The target is a putative Se/S carrier protein-like domain-containing protein from Thermodesulfobacteriota.

Target sequence: MKMVEEHHRLIIFNSIHRVMLAEIRLQEKFDILLIPVPRALSSDCGMVIRFDCKDQEGIVLLLTQLGLKPFTIYAPQHEDDAFVEVGEFS

Starting minibinder sequence: PKTKLEKLVEAAKELIEKYAKEGSPEKVKALSIILGMSEDIVEHKEELERQGVSEEEMFRRMKRRIRAIAEKYGHPEVYDQVMALVGN

Co-folded model of the target and the binder:
Amino acid sequence: MKMVEEHHRLIIFNSIHRVMLAEIRLQEKFDILLIPVPRALSSDCGMVIRFDCKDQEGIVLLLTQLGLKPFTIYAPQHEDDAFVEVGEFS
Amino acid sequence: PKTKLEKLVEAAKELIEKYAKEGSPEKVKALSIILGMSEDIVEHKEELERQGVSEEEMFRRMKRRIRAIAEKYGHPEVYDQVMALVGN
């Protein structure tokens, strides 16, 4: 039912072509899911990448190596559908 | 001749005009996002190709995104309507 669980995090890019490149490369090495941006967040491109928080360091390293900055990472909060920014990478 | 990606842009514009006239704001919202996504992919097609993404793969991935947006806004039929206009 709930697409984003407590151990998930979301990556937001500023354009869909960057989401597309990120998805293609990340899914080769990590368990990720492309989902529509949750209502509590906004994104110009409408789609975000969900990943397991345990993979964050590896994901950030790969995205940086691919030249896909900037992007922002959010974590869900306990209190419903709210999110908190946990990293801004520019 | 227009590519399938360019046809997505045209389909979204046509359906926005239709549903704005009919007063269907959730469909217009979904289609506005679909239009923006489609325009971004067309604008950056050469960059994506340089990164090894074929136009066919771009279109396949766009179909998934369009379907997800249509479903999010409660109107999965919007996906079918866009695809019908593209000729797929």
């Amino acid at each position: 039912m709930k697409m984003v669980e407590e151990h998930h995090r979301l990556i937001i890019f500023n354009s869909i072509h960057r989401v597309m490149l990120a998805e293609i490369r990340l899914q080769e090495k990590f368990d990720i899911l492309l989902i529509p941006v949750p209502r509590a967040l906004s994104s110009d491109c409408g789609m975000v990448i969900r990943f397991d928080c345990k993979d964050q360091e590896g994901i950030v390293l790969l995205l940086t190596q691919l030249g896909l900055k900037p992007f922002t990472i959010y974590a869900p909060q306990h209190e419903d559908d709210a999110f908190v920014e946990v990293g801004e990478f520019s | 001749p227009k590519t399938k990606l360019e046809k997505l842009v045209e389909a979204a514009k046509e359906l926005i005009e239709k549903y704005a006239k009919e007063g269907s704001p959730e469909k217009v919202k979904a289609l506005s996002i679909i239009l923006g996504m489609s325009e971004d992919i067309v604008e950056h097609k050469e960059e994506l190709e340089r990164q090894g993404v074929s136009e066919e793969e771009m279109f396949r991935r766009m179909k998934r995104r369009i379907r997800a947006i249509a479903e999010k806004y409660g109107h999965p039929e919007v996906y079918d309507q866009v695809m019908a206009l593209v000729g797929n």

All structures and binding effects described here were predicted by computation, and none was measured.

## Mutant 1: A68→K/K72→Y

On the binder's helix 3, A68 and K72 rested against target P36, and K72 also hydrogen-bonded to the backbone of target V37. Compared with the starting design, the binder carrying A68→K/K72→Y showed a gain in predicted affinity and became the working design.

K68 hydrogen-bonded to the backbone of target L34 and lay across P36 and M47. Y72 met target P36 and R39, bonding to the latter's backbone. Target R39 also gained a salt bridge with binder E26 and contact with binder Y73, while binder I69 reached P36. Fuller coverage of this target strand and loop probably helped, though neither edit can be credited alone.

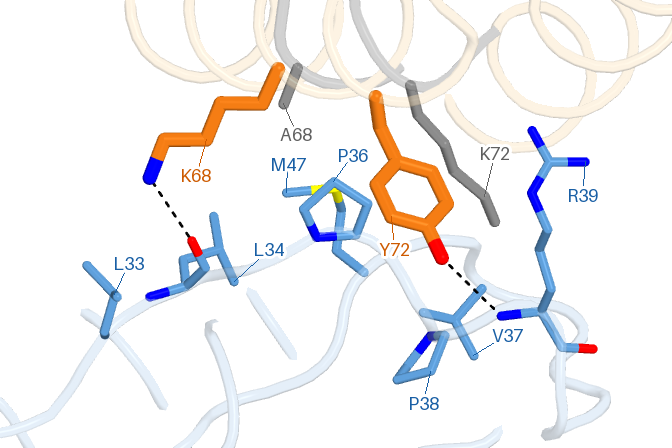
K72→Y and A68→K, with old side chains in gray, new ones in orange, and target residues including L34, P36, R39 and M47 in blue. Dashes in these pictures mark polar contacts in a single prediction; the text goes by what most predictions agree on, which may be fewer bonds.

## Mutant 2: E26→Q/R61→D

Binder E26, on helix 2, paired with target R39. R61, on helix 3, formed a salt bridge with target E23 and lay along M20 and I24. The modelled interface after E26→Q/R61→D was far less stable, and the edits were dropped.

Both salt bridges disappeared, and D61 only grazed M20 and I24. Binder Y72 also lost its backbone hydrogen bond, and R65 and K68 lost some packing. The broken charge pairs, together with an acid placed near E23, probably account for the loss.

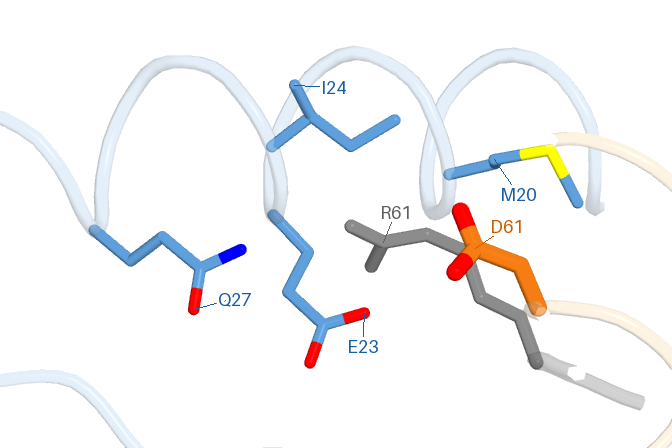
R61→D beside target M20, E23, I24 and Q27.

## Mutant 3: M58→Q

M58, on the binder's helix 3, made only glancing contact with target M20. With M58→Q, the binder was predicted to bind much more loosely, so methionine stayed.

The mutant could not be placed reliably on the target. So slight an original contact does not explain the result, although a polar amide may have disturbed nonpolar packing within the binder.

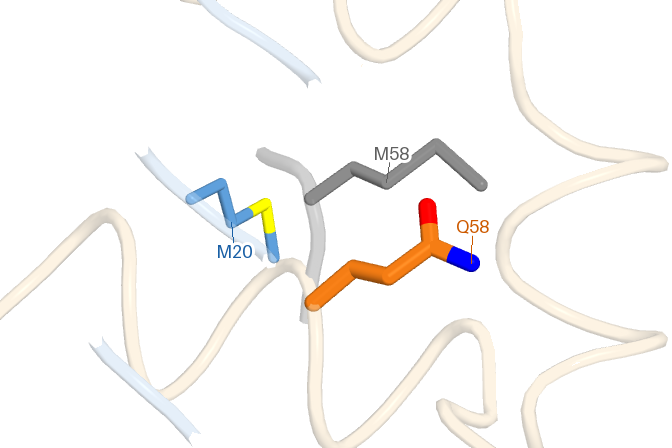
M58→Q beside target M20.

## Mutant 4: E26→R/Y72→R

Both binder residues engaged target R39, E26 through a salt bridge and Y72 through packing and a backbone hydrogen bond. The E26→R/Y72→R variant was predicted to bind worse than the working design and was set aside.

R72 still touched target P36 and R39 and bonded to the backbone of V37, but both new arginines put positive charge close to R39. Binder Y73 lost contact with it as well. Repulsion in place of a complementary charge pair is the likely cause.

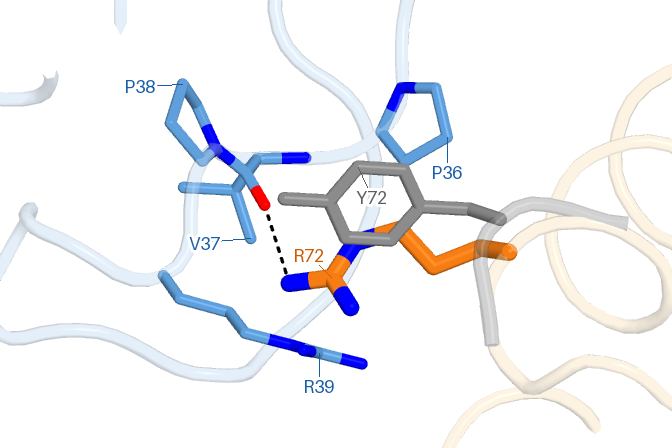
Y72→R beside target P36, V37, P38 and R39.

## Mutant 5: H44→F/K68→A

H44, on the binder's helix 2, touched and hydrogen-bonded to target H17, while K68 spanned target L34, P36 and M47. Relative to the working design, the binder carrying H44→F/K68→A lost predicted affinity, and neither edit was kept.

F44 stayed against H17 but could not hydrogen-bond, and A68 retained only P36. Binder R65 also lost contact with target I16. Nonpolar contact apparently could not replace the hydrogen bonds, although the cost cannot be divided between the edits.

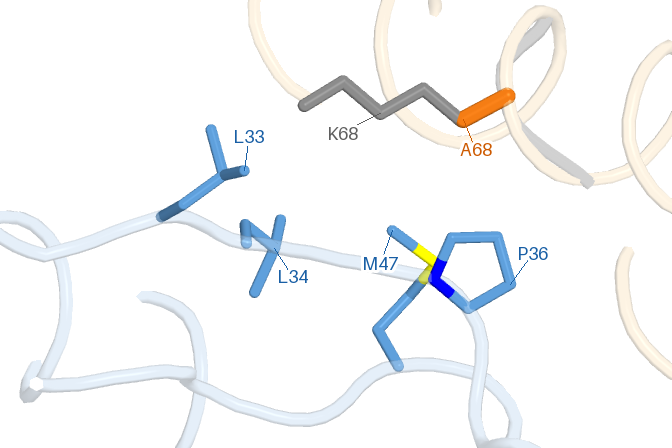
K68→A beside target L33, L34, P36 and M47.

## Mutant 6: E57→Q/R61→L

On the binder's helix 3, E57 brushed target I24, and R61 combined packing against target M20 and I24 with its salt bridge to E23. After E57→Q/R61→L, the interface was predicted to be less stable, and the working design stood.

Q57 remained peripheral. L61 preserved the nonpolar contacts but left E23 without this partner, which suggests that the arginine's charge mattered. A contribution from E57→Q cannot be excluded.

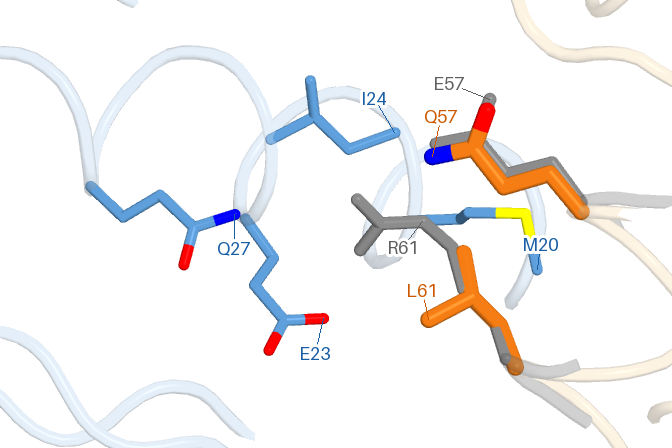
R61→L and E57→Q beside target M20, E23, I24 and Q27.

## Mutant 7: K27→A/I69→V

Binder K27, on helix 2, had no lasting contact with the target, whereas I69, on helix 3, sat against target P36 and M47. With K27→A/I69→V, the binder was predicted to bind more tightly, and both edits entered the working design.

A27 likewise made no lasting contact, and V69 only skimmed target P36, G46 and M47, so the contacts do not explain the gain. Alanine may have favored the helix, or the smaller valine may have eased crowding.

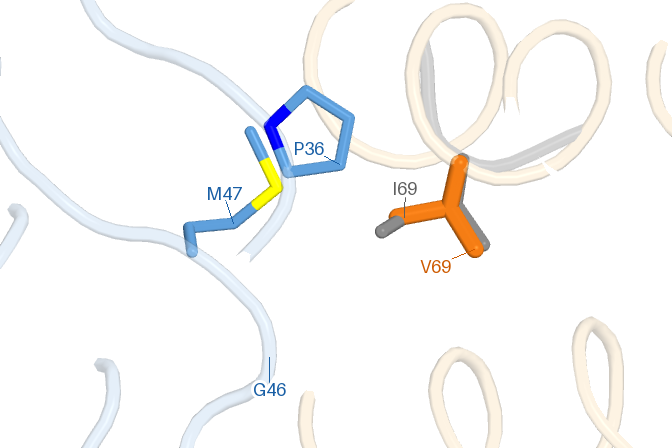
I69→V beside target P36, G46 and M47.

## Mutant 8: I41→T/Y72→L

I41, on the binder's helix 2, nestled among target I16, H17 and M20, while Y72 held target P36 and R39. The I41→T/Y72→L variant was predicted to bind far worse and was discarded.

No dependable binding arrangement emerged. Threonine would bring a smaller, polar side chain to a largely nonpolar patch, and leucine lacks the tyrosine's ring and hydroxyl. Either change could have been responsible.

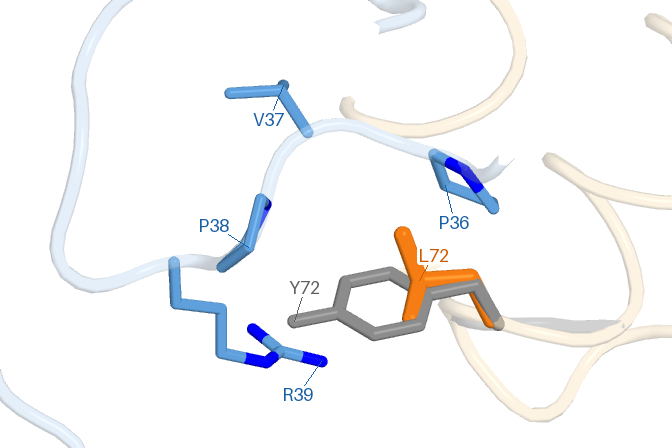
Y72→L near target P36 and R39, with the mutant laid onto the earlier design's pose.

## Mutant 9: M37→Y/D40→F

On the binder's helix 2, M37 touched target I16 and M47. D40 sat against target I16 and H17, hydrogen-bonding to their backbone and to the histidine side chain. The binder carrying M37→Y/D40→F showed a large loss of predicted affinity against the working design and was not retained.

Its position on the target was uncertain. Phenylalanine cannot reproduce the aspartate's hydrogen bonds, and the added aromatic rings may have crowded the site.

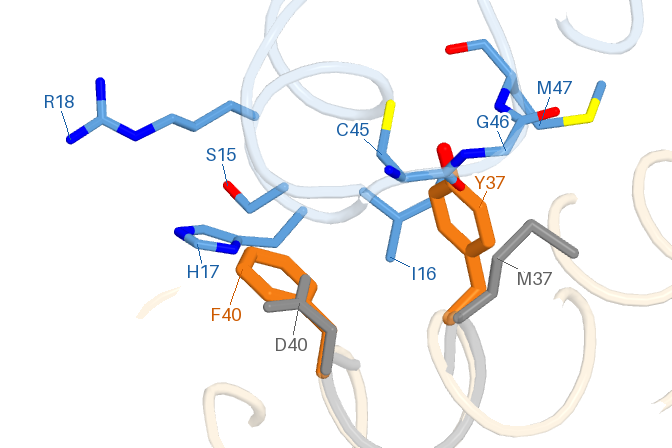
D40→F and M37→Y near target I16, H17, G46 and M47, with the mutant laid onto the earlier design's pose.

## Mutant 10: M58→Q

This edit recurred in a binder now containing A27 and V69, where M58 still only brushed target M20. The computed interface after M58→Q was less stable, and the edit was left out.

This time the complex could be modelled: Q58 grazed M20, and binder R65 lost contact with target I16. The losses in both backgrounds suggest that methionine supported the interface indirectly, perhaps by positioning its neighbors.

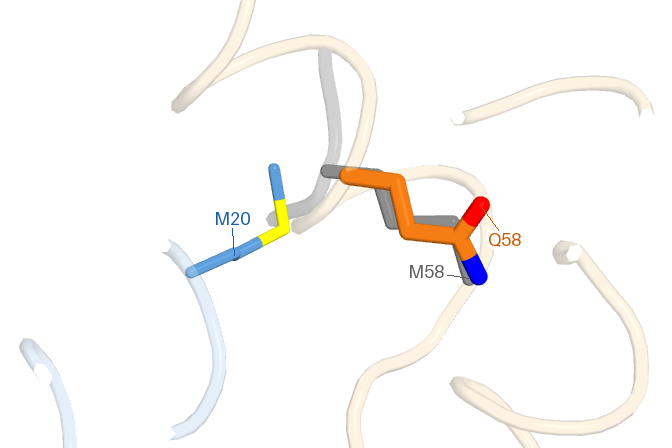
M58→Q next to target M20.

## Mutant 11: D40→S

Here binder D40, the hydrogen-bonding partner of target I16 and H17, was changed alone. With D40→S, the binder was expected to bind far more loosely, so aspartate remained.

The binder adopted a different pose, with S40 bonding to the backbone of target C45 and touching M47. I16 and H17 begin a target helix, where exposed backbone amides generally suit a carboxylate. A short, neutral serine probably could not supply the same anchor.

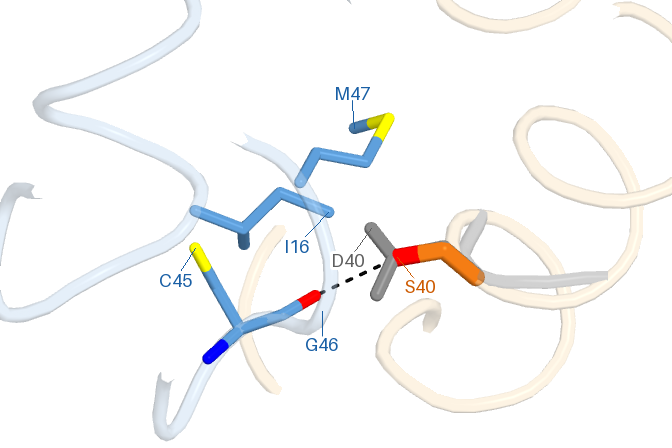
D40→S near target I16, C45, G46 and M47, with the old binder laid onto the new pose.

## Mutant 12: Q51→S/K68→R

Q51, on the binder's helix 2, leaned on target L21. K68 bonded to the backbone of target L34 and covered P36 and M47. The Q51→S/K68→R variant was predicted to bind worse and was not carried forward.

S51 scarcely reached L21. R68 preserved the hydrogen bond and the P36 contact but lost M47. Reduced packing at either site could explain the loss, even with the positive charge conserved.

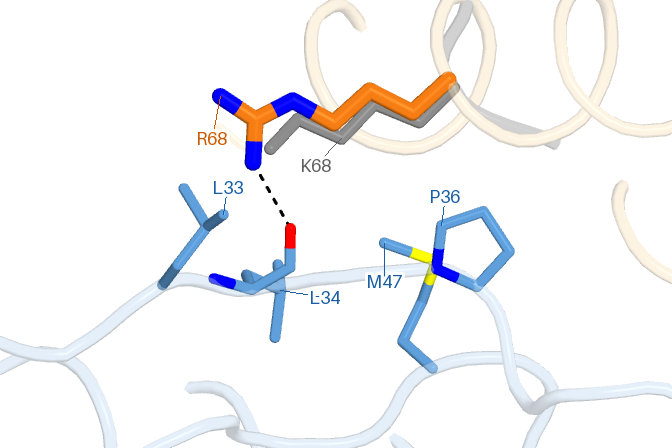
K68→R beside target L33, L34, P36 and M47.

## Mutant 13: I33→M/R61→L

I33, on the binder's helix 2, lightly touched target G46. R61 lay over target M20 and I24, paired with E23 and, in this working design, hydrogen-bonded to Q27. The binder carrying I33→M/R61→L showed a steep fall in computed affinity, and both edits were dropped.

No trustworthy pose was obtained. Leucine cannot make the arginine's polar interactions. The loss exceeded that of mutant 6, perhaps because of M33 or the other sequence differences.

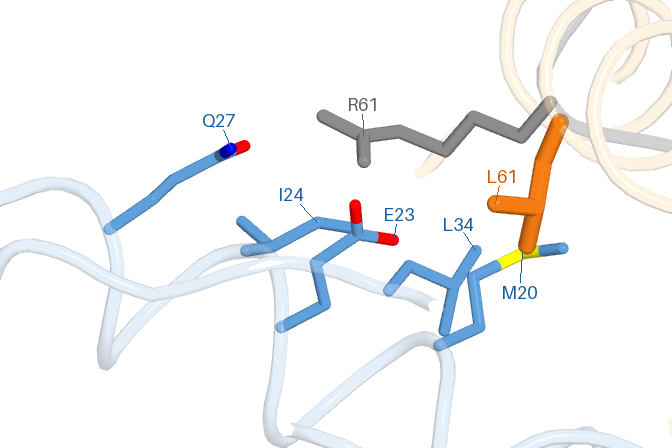
R61→L near target M20, E23, I24 and Q27, with the mutant laid onto the earlier design's pose.

## Mutant 14: Q51→A

Binder Q51 rested on target L21 near the end of helix 2. After Q51→A, the modelled interface was about as stable as before, and the working design kept glutamine.

A51 made only faint contact with L21, so this packing appeared to contribute little. That points toward K68→R as the source of the loss in mutant 12, although serine and alanine need not behave alike in a helix.

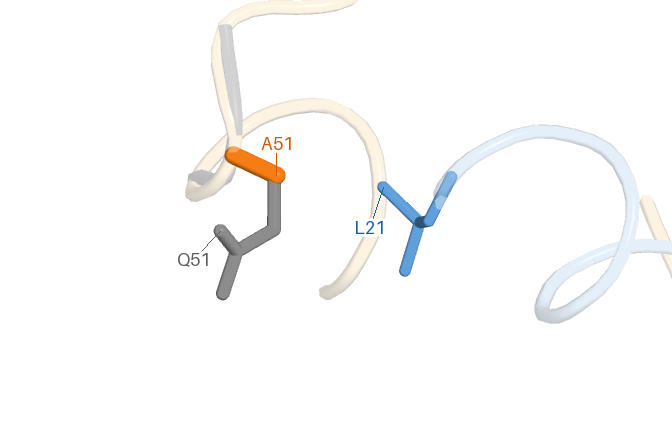
Q51→A beside target L21.

## Mutant 15: R64→D/Y72→R

On the binder's helix 3, R64 formed a salt bridge with target E23, and Y72 engaged target P36 and R39. With R64→D/Y72→R, the binder was predicted to bind much more loosely, and the pair was rejected.

D64 lost the salt bridge and merely brushed target L34. R72 kept P36 but lost the backbone hydrogen bond and brought like charge near R39. Binder M37 also parted from target M47. Both edits probably worked against the local charge of the target.

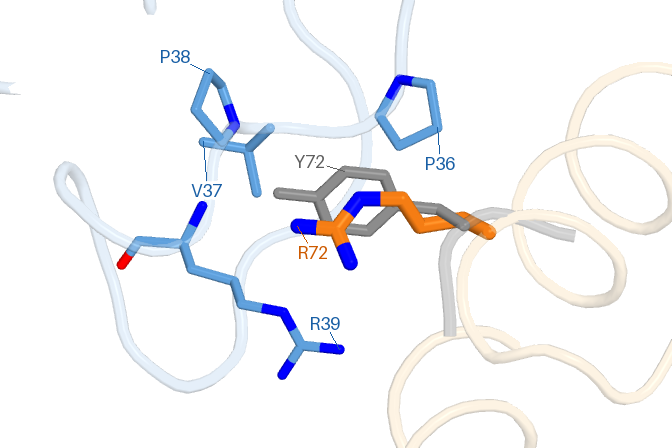
Y72→R next to target P36, V37, P38 and R39.

## Mutant 16: D40→R

This edit reversed the charge of binder D40, which hydrogen-bonded to target I16 and H17. The D40→R variant was predicted to bind worse and was not adopted.

The pose changed, leaving R40 against target G46 and M47. Both serine and arginine thus displaced the binder, supporting the inference that aspartate set its alignment on the target helix. Packing by the longer arginine may explain why it cost less than serine.

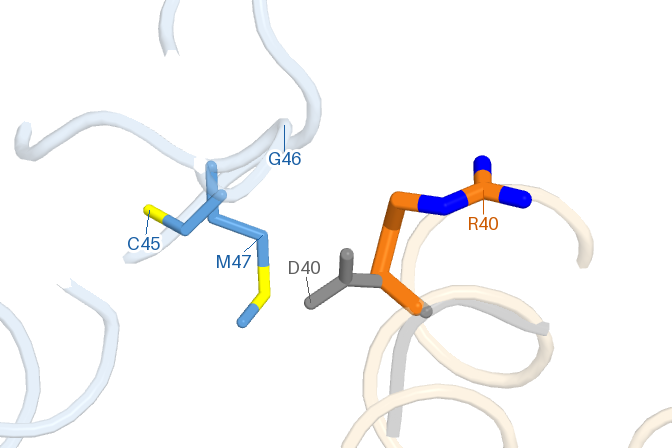
D40→R near target C45, G46 and M47, with the old binder laid onto the new pose.

## Mutant 17: R61→D

Binder R61, which engaged target M20, E23, I24 and Q27, was now changed alone. Compared with the working design, the binder carrying R61→D showed a large loss of predicted affinity, so arginine stayed.

D61 kept only a marginal contact with M20. Binder M62 and R65 lost their contacts with target M20 and I16, respectively, although binder I33 settled against target G46. Together with the leucine mutants, this suggests that the site favored both a long side chain and a positive tip.

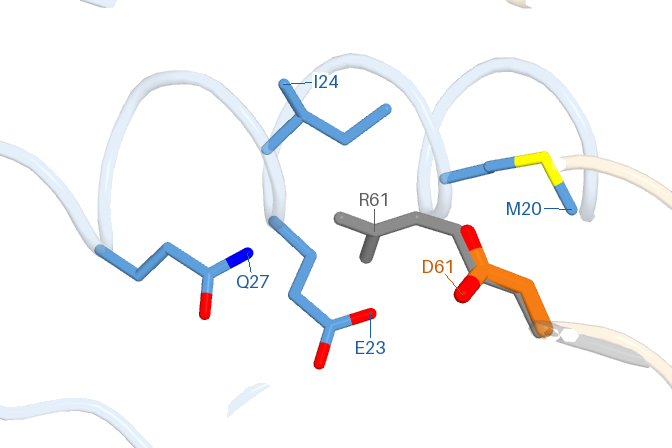
R61→D next to target M20, E23, I24 and Q27.

## Mutant 18: R65→Y

R65, on the binder's helix 3, lay among target I16, M20, L34 and M47 and formed a salt bridge with E23. The interface after R65→Y was predicted to be more stable, and the edit joined the working design.

Y65 kept those nonpolar contacts and both touched and hydrogen-bonded to E23. Binder M58 closed onto target M20, while binder M37 lost target M47. An aromatic ring probably suited this hydrophobic patch better, and the charge may have been dispensable because binder R61 and R64 still paired with E23.

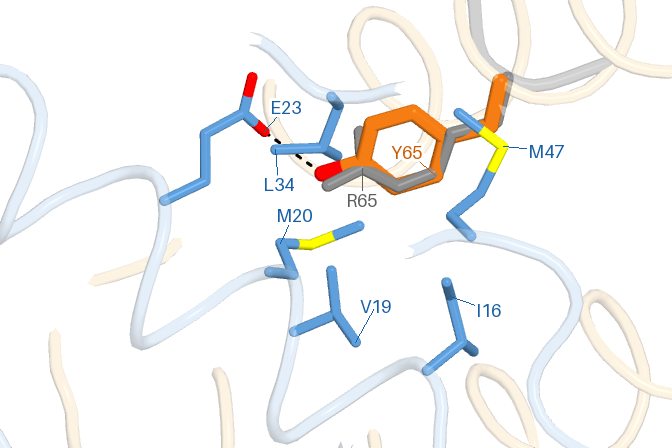
R65→Y among target I16, V19, M20, E23, L34 and M47.

## Mutant 19: Q51→L

Binder Q51 presented a polar side chain to the nonpolar target L21. With Q51→L, the binder was predicted to bind about as tightly as the working design, which remained unchanged.

L51 also rested against L21. The similar results for glutamine, alanine and leucine suggest a tolerant position where extra hydrophobicity added little.

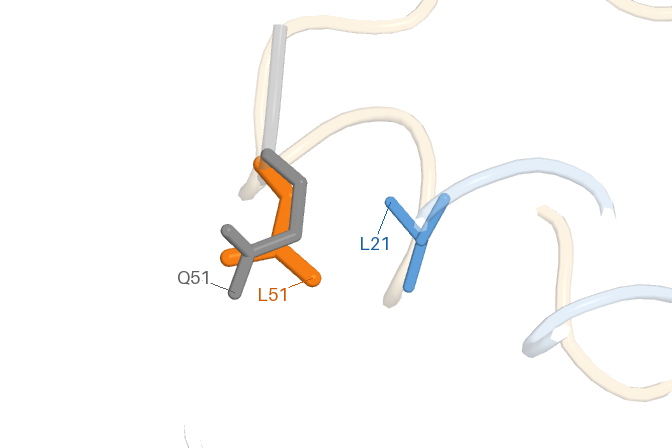
Q51→L beside target L21.

## What the target wants from a binder

The best design overall was mutant 18, carrying K27→A/R65→Y/A68→K/I69→V/K72→Y. It was predicted to bind far better than the starting design, with a confidently modelled interface.

Final sequence: PKTKLEKLVEAAKELIEKYAKEGSPEAVKALSIILGMSEDIVEHKEELERQGVSEEEMFRRMKRYIRKVAEYYGHPEVYDQVMALVGN

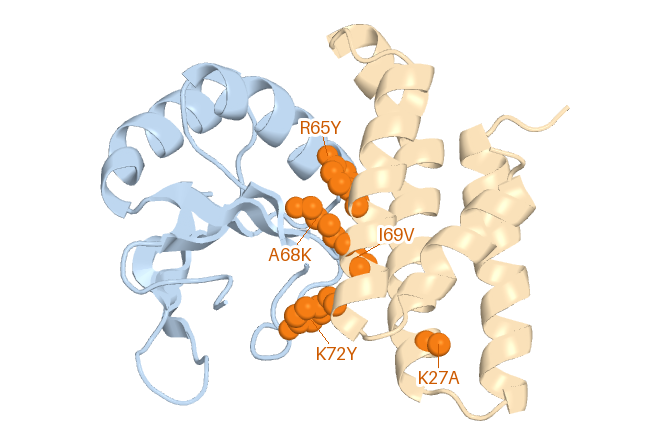
The final complex, with the target in pale blue, the binder in pale orange and the side chains that differ from the start as orange spheres.

On the binder's helix 2, the predictions favor aspartate at position 40 to hydrogen-bond with target I16 and H17. Around it, they favor keeping nonpolar M37 and I41 and the hydrogen-bonding H44, although these were changed only in paired edits. Position 51 appears tolerant.

On helix 3, they favor arginine at 61 to cross target M20 and I24 and reach E23, methionine at 58, and tyrosine at 65 to cover the patch formed by target I16, M20, L34 and M47. Evidence from paired edits supports lysine at 68 and tyrosine at 72 for bonding to the target backbone on either side of P36. It also supports a positive residue at 64 opposite target E23 and an acidic one at 26, on helix 2, opposite target R39. Binder A27 and V69 are favored as a pair, for reasons the contacts leave open.

The predictions argue against placing acids near target E23 or arginines near target R39, replacing binder D40, shortening R61, or putting glutamine at 58. Overall, they favor a binder that covers the hydrophobic surface around target I16 and M20 and surrounds it with backbone hydrogen bonds and complementary charges.